Binder substitutions against a nitroreductase

The target is a nitroreductase from the Terrabacteria group.

Target sequence: MSNLHERNDVDVTNRDTYDLENKAAFKKQMDMLNPPVIQEFRASDGKIGGQFTGHDILLLHTIGAKSQQPRINPVGYVPYGDAILIIASKGGAPTNPDWYYNILAHPEVELEVGTERFKAHARITEGEERDRLFAIFTNKEPGMGEYQTHTTRLLPVIVLTRI

Starting minibinder sequence: MSIIERSLEILKEIEKGILEVKDDMLEKAKSEEDRERAYDFKDEMLGEVQDKRNFYLDAFPELAEKYR

Predicted starting complex, target first:
């Protein structure tokens, strides 16, 4: 992609506009990946991924902390008694995913698990409890343990409880 | 190809596009400030791609060797 549609060969006073339009275009392309994944989740009773079906995936519904707009994210989970564990791993990136901040602002969320949709309360764990639940999660999903080695950020472990 | 693998492939194409825009910005740069803006754009946008890619790889960590 040489020029982003060749429309921003403008004087230097418009460089901020050029940067914003390029960023918005790429962010829009990335956002357009979400609806087909959500559609596949619902059509497959929660079994996205084709040959990788069998991994436990839920759809996490949050309210954007600033935008107040609904957000939906596919997230891997591990059952824990009557509760559900998720980890704000972002694949080991140094920052938390946006949905982590959304649940800080609005801890009552909705979940789609298999064919069920229900409300849940999100509780962020800390200290010894977080460490114990992280170990439970990684015993079932070992790749999550490797993500922790890629960052100094302590990956948050969230307990989701049906309400 | 699963919808997740297809999405990861599309992210590769988006990443390529971001690098092409950064290169174009560098080609047109007339100052050190212009060059810094090009690298800042690249770093921000590649960070967004990595965030999205990691979003999918959280669910399917077995794909990490192929797509990381």
């Amino acid at each position: 992609m040489s020029n982003l549609h060749e429309r921003n060969d403008v004087d230097v006073t418009n460089r901020d506009t050029y940067d914003l339009e390029n960023k918005a275009a790429f962010k829009k392309q990335m956002d357009m990946l979400n609806p087909p994944v959500i559609q596949e989740f619902r059509a497959s009773d929660g079994k996205i991924g084709g040959q990788f079906t069998g991994h436990d995936i839920l759809l996490l519904h949050t309210i954007g902390a600033k935008s107040q707009q609904p957000r939906i994210n596919p997230v891997g989970y591990v059952p824990y008694g009557d509760a559900i564990l998720i980890i704000a791993s972002k694949g080991g990136a140094p920052t938390n995913p946006d949905w982590y901040y959304n649940i800080l602002a609005h801890p009552e969320v909705e979940l789609e698990v298999g064919t069920e949709r229900f409300k849940a309360h999100a509780r962020i764990t800390e200290g010894e409890e977080r460490d114990r639940l992280f170990a439970i999660f990684t015993n079932k999903e070992p790749g999550m343990g490797e993500y922790q080695t890629h960052t100094t950020r302590l990956l948050p472990v969230i307990v989701l409880t049906r309400i | 190809m699963s919808i997740i693998e297809r999405s990861l492939e599309i992210l590769k194409e988006i990443e390529k596009g971001i690098l092409e825009v950064k290169d174009d910005m560098l080609e047109k740069a007339k100052s050190e400030e212009d060059r810094e803006r090009a690298y800042d754009f690249k770093d921000e946008m590649l960070g967004e791609v990595q965030d999205k890619r990691n979003f999918y790889l959280d669910a399917f960590p077995e794909l990490a060797e192929k797509y990381r």

All structures and binding effects described here are predicted by computation, and none has been measured.

Problem. The starting design is the current lead. Its Gly17, in the first helix, only grazes target Phe26. What does G17I do?

Solution. Predicted affinity falls, and Gly17 stays. Ile17 meets target Arg15 and Leu20 in a shifted pose, where binder Ile10 loses target Leu33 and binder Ile14 loses target Gln29 and Met30. The added bulk may be incompatible with the original nonpolar packing.

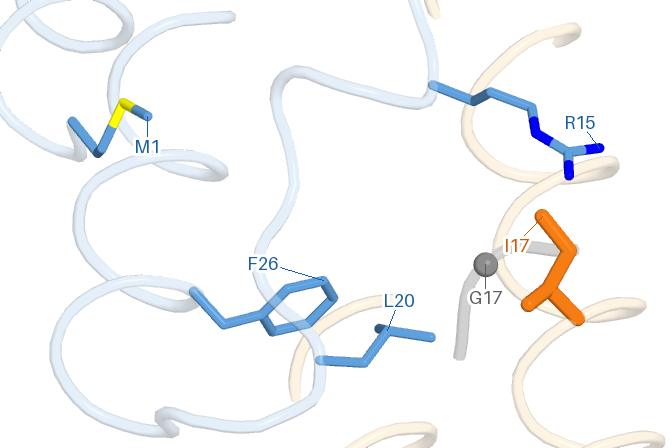
G17I, with the old residue in gray, the new side chain in orange and target Arg15, Leu20 and Phe26 in blue. The close-ups each come from a single predicted structure, whose polar contacts are dashed; the discussion ignores those that don't recur across predictions.

Problem. In the second helix, binder Phe55 rests against target Asn73 and Pro74. How does F55M fare?

Solution. Predicted affinity rises, making this candidate the current lead. Met55 keeps the Asn73 contact, and binder Lys52 gains one with target Leu33. A flexible nonpolar chain may fit here more easily than a rigid ring.

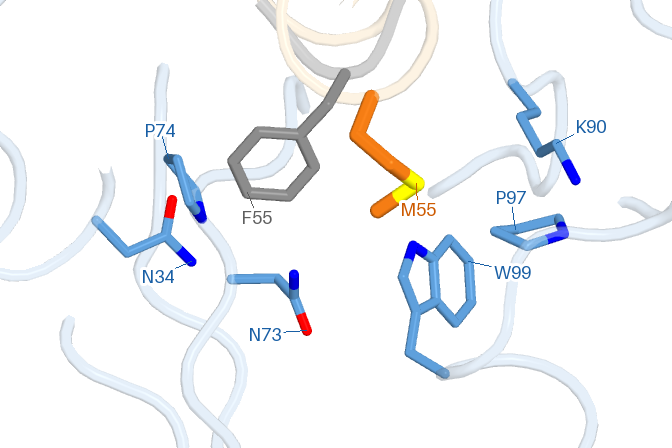
F55M with target Asn73, Pro74, Lys90 and Pro97.

Problem. Binder Glu48, in the second helix, touches target Lys27 and Met30 and forms a salt bridge with the lysine. What follows from E48D?

Solution. The substitution is kept, because predicted affinity rises. Asp48 retains the salt bridge and the Met30 contact, while binder Phe60 reaches target His55. The shorter acid perhaps pairs the same charges with less freedom of movement to lose.

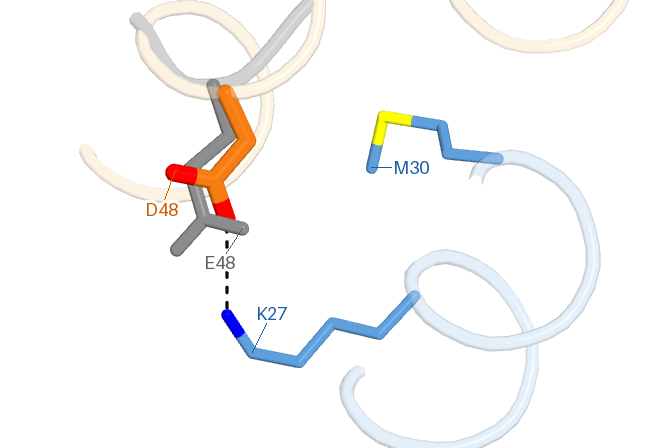
E48D with target Lys27 and Met30.

Problem. Binder Lys28, late in the first helix, has no lasting target contact in the current lead. Does K28N matter?

Solution. It does: predicted affinity falls, so Lys28 remains. Asn28 also lacks a steady partner, although binder Asp34 gains contact with target Arg15. The contacts do not explain the loss.

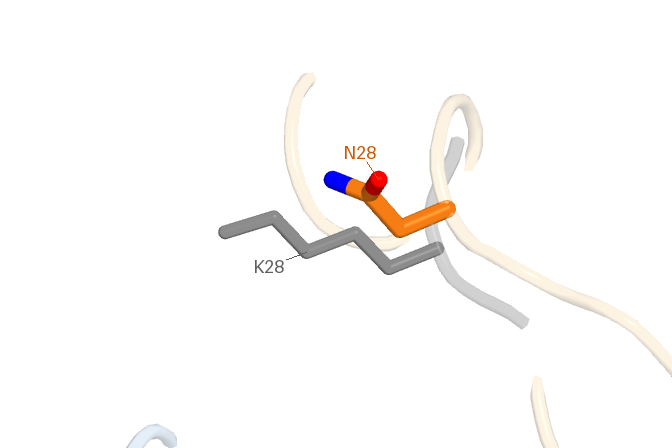
K28N, with no target residue near enough to draw.

Problem. Binder Leu57, in the second helix, hydrogen bonds through its backbone to target Tyr147. What happens with L57W?

Solution. Predicted affinity falls sharply, and the candidate is dropped. Trp57 lies against target Lys90 and Gly91, without the Tyr147 bond, and binder Glu5 loses target Phe52. Accommodating the large ring probably costs more than its new contacts return.

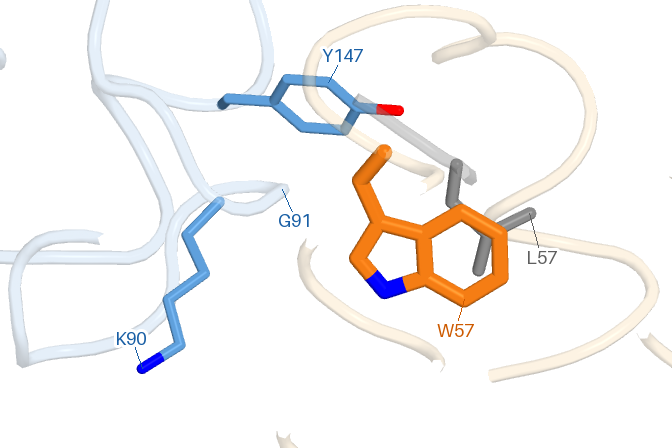
L57W with target Lys90, Gly91 and Tyr147.

Problem. From the second helix, binder Phe41 presses against target Asn22, Lys23 and Phe26. How does F41D compare?

Solution. Phe41 stays, since predicted affinity falls. Asp41 forms a salt bridge with target Lys23, but the binder moves and its Val21 leaves target Asn22 and Phe26. A charge pair seems a poor replacement for the ring's broad packing.

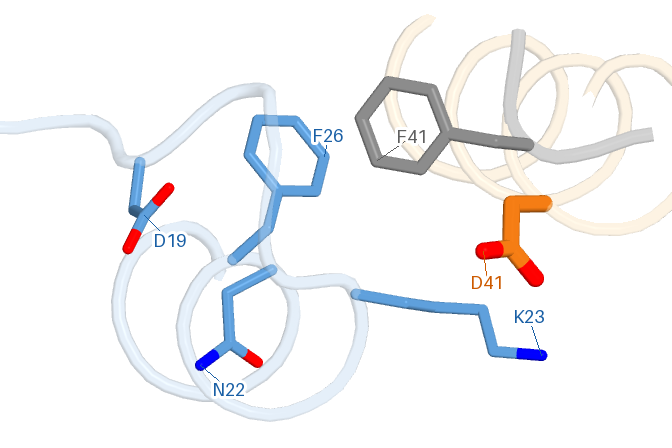
F41D with target Asp19, Asn22, Lys23 and Phe26.

Problem. Binder Ala59, at the end of the second helix, just brushes target His55, Ile57 and Gly76. What does A59L bring?

Solution. Predicted affinity rises, and A59L joins F55M and E48D in the current lead. Leu59 nestles against target Ile57, Pro74 and Val75, and binder Asn54 gains a hydrogen bond to the backbone of target Lys90. Filling this nonpolar space likely outweighs contacts lost at target Asn34 and Val37.

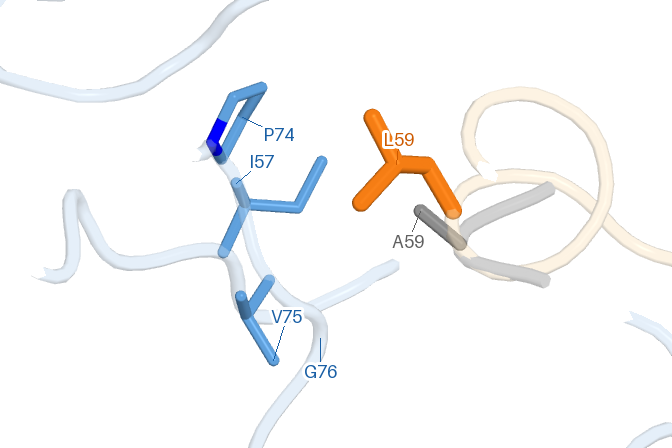
A59L with target Ile57, Pro74, Val75 and Gly76.

Problem. Early in the first helix, binder Ile3 sits against target Pro36, Val37 and Glu40. What is the effect of I3T?

Solution. Predicted affinity falls, and Ile3 is retained. Thr3 touches the same residues and adds hydrogen bonding to Glu40, but the pose changes and binder Ile14 loses target Gln29 and Met30. Polar bonds apparently fail to compensate for reduced nonpolar packing.

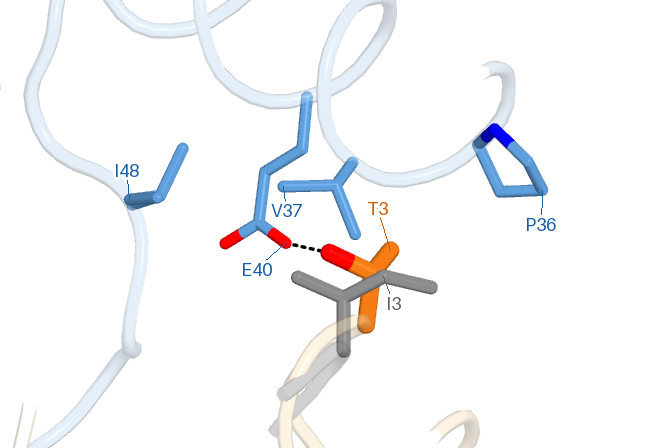
I3T with target Pro36, Val37, Glu40 and Ile48.

Problem. Binder Glu20, in the first helix, has no consistent partner on the target. Does E20D change anything?

Solution. Predicted affinity is about the same, so the current lead stands. Asp20 is equally unengaged, though binder Ser2 loses target Gly49. Exchanging acids outside the interface probably matters little here.

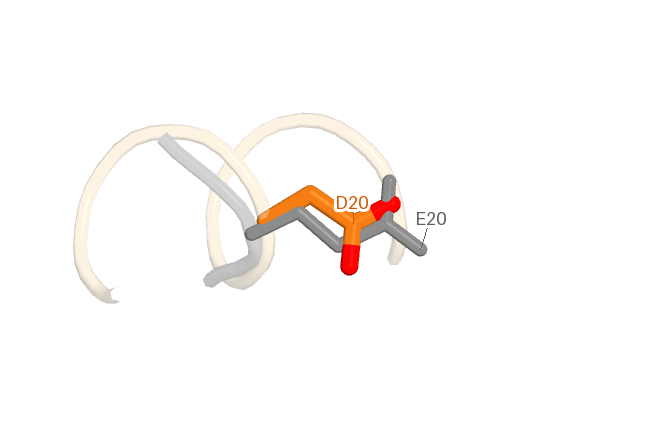
E20D, with no target residue close enough to show.

Problem. Binder Leu59 contacts target Ile57, Pro74 and Val75. How does L59T fare?

Solution. A steep fall in predicted affinity leaves Leu59 in place. Thr59 touches target Ile57 and hydrogen bonds to the Pro74 backbone, but no longer packs against Pro74 or Val75. Binder Asn54 and Met55 also lose contacts with target Lys90. Like alanine, threonine seems to offer too little nonpolar bulk.

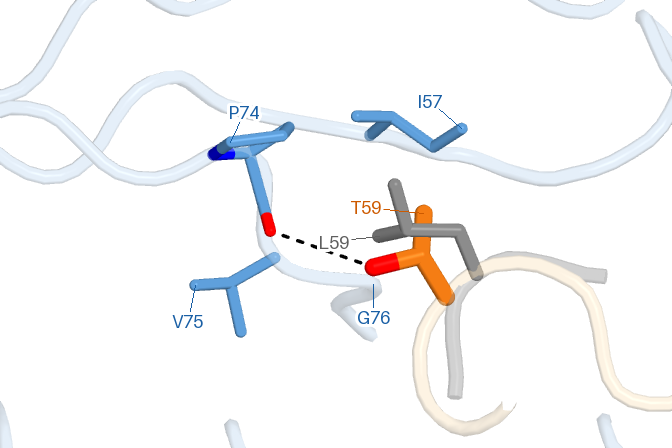
L59T with target Ile57, Pro74, Val75 and Gly76.

Problem. Binder Asp24, in the first helix, hydrogen bonds to target Tyr18. What does D24E do?

Solution. Predicted affinity holds roughly level, and the substitution is not carried forward. Glu24 also bonds to Tyr18, suggesting that either length of acid can reach it.

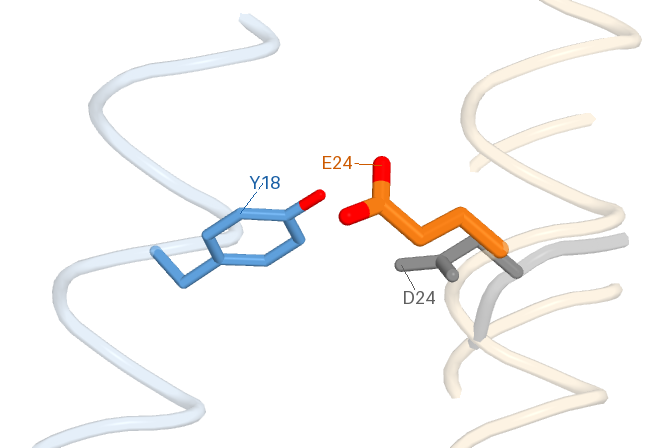
D24E with target Tyr18.

Problem. Binder Ile3 lies against target Pro36, Val37 and Glu40. What comes of I3N?

Solution. This candidate is set aside, as predicted affinity falls. Asn3 touches Pro36 and Val37 and hydrogen bonds to Pro36 and Glu40, yet binder Ile14 loses target Gln29 and Met30. As with threonine, a polar side chain may seat the first helix less well.

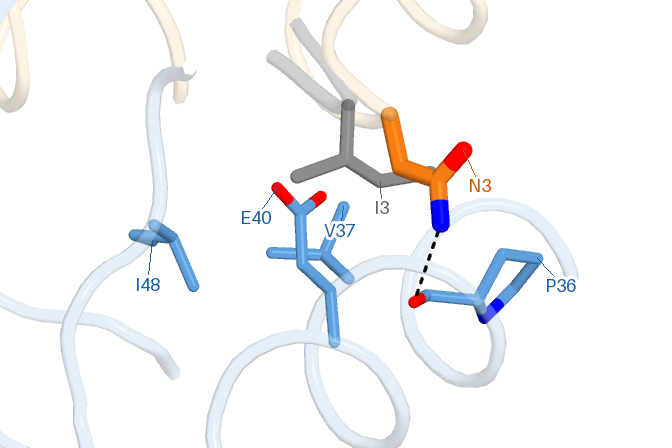
I3N with target Pro36, Val37, Glu40 and Ile48.

Problem. I3Y places an aromatic ring where binder Ile3 meets target Pro36, Val37 and Glu40. How does it compare?

Solution. Predicted affinity falls a long way, and the current lead is unchanged. Tyr3 keeps those neighbors and hydrogen bonds to Glu40, but binder Ser2 loses target Gly49 and binder Ile4 loses target Val37. The ring may be too bulky for a site that suits isoleucine.

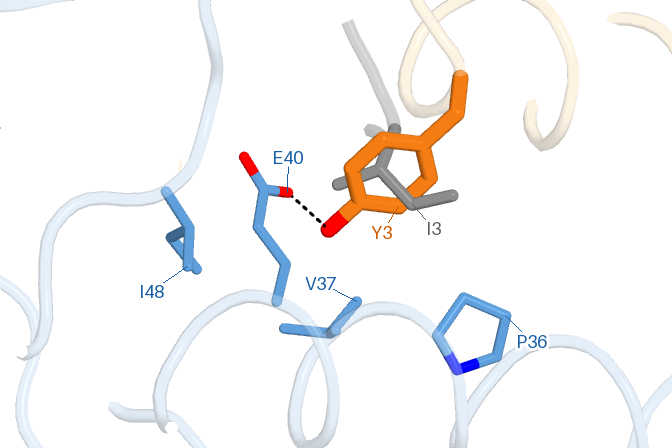
I3Y with target Pro36, Val37, Glu40 and Ile48.

Problem. Midway along the first helix, binder Ile14 leans on target Phe26, Gln29 and Met30. What follows from I14A?

Solution. The fall in predicted affinity is large, so Ile14 stays. Ala14 makes no lasting contact and the binder repositions, separating its Val21 from target Asn22 and Phe26 and breaking its Asp24 bond to target Tyr18. Isoleucine probably anchors this stretch of helix.

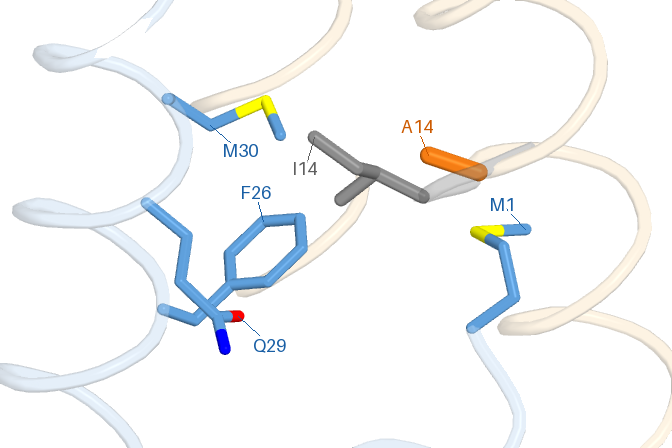
I14A with target Phe26, Gln29 and Met30.

Problem. I3M puts an unbranched nonpolar chain in place of binder Ile3, which touches target Pro36, Val37 and Glu40. What happens?

Solution. Predicted affinity falls heavily, and Ile3 is kept. Met3 has no steady hold on the target. Together with the other substitutions here, this suggests that a compact, branched shape matters as well as nonpolar character.

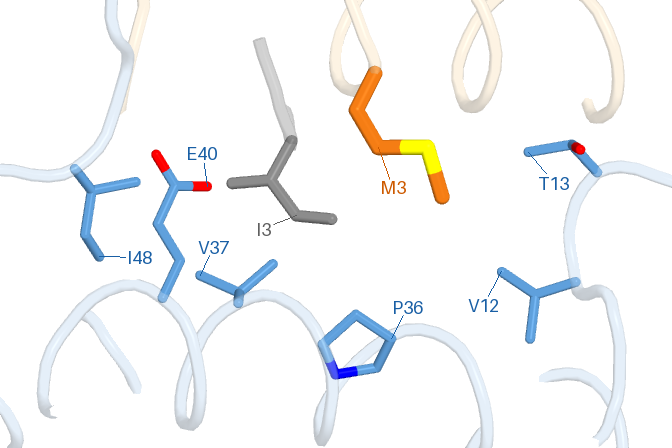
I3M with target Pro36, Val37, Glu40 and Ile48.

Problem. Arg68, at the binder's C terminus, lightly skims target Gly91 and Tyr147. What does the charge reversal R68E do?

Solution. Predicted affinity hardly moves, and Arg68 remains. Glu68 finds no regular partner, so this position probably contributes little with either charge.

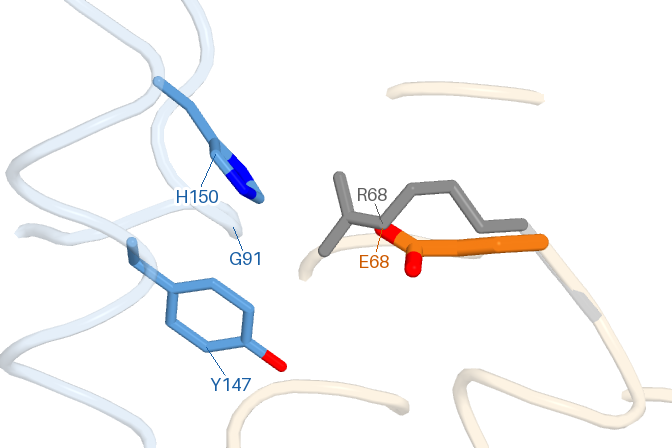
R68E with target Gly91, Tyr147 and His150.

The best candidate overall carries E48D, F55M and A59L, and its predicted affinity is far above that of the starting design.

Final sequence: MSIIERSLEILKEIEKGILEVKDDMLEKAKSEEDRERAYDFKDEMLGDVQDKRNMYLDLFPELAEKYR

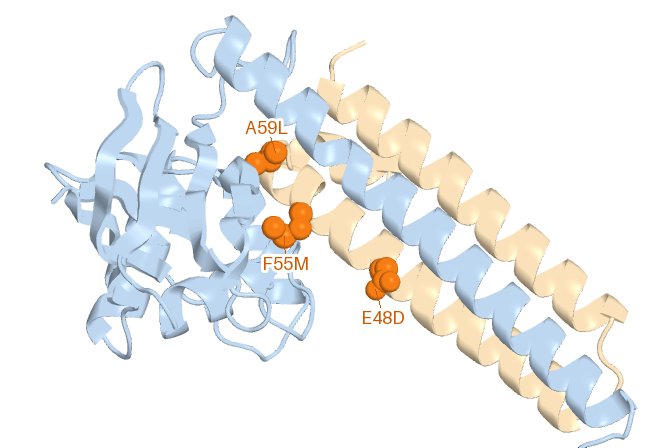
The final complex, with the target in pale blue, the binder in pale orange and the side chains that differ from the start as orange spheres.

The predictions favor a binder held by well-fitted nonpolar side chains. On the first helix, these are Ile3 against target Pro36 and Val37, and Ile14 against target Phe26 and Met30. On the second, they are Phe41 against target Asn22, Lys23 and Phe26, and Leu59 against target Ile57, Pro74 and Val75. Flexible methionine is preferred to phenylalanine at binder position 55, which in the final model lies against target Lys90 and Pro97.

Among polar contacts, the predictions favor a short acid at binder position 48, facing target Lys27, and accept either acid at position 24, facing target Tyr18. They also favor keeping binder Leu57, with its backbone bond to target Tyr147, and binder Lys28, for reasons the contacts leave unclear. They weigh against adding bulk at binder positions 17 and 57, shrinking position 14, putting a longer or larger side chain at position 3, and trading nonpolar packing for hydrogen bonds or salt bridges at positions 3, 41 and 59.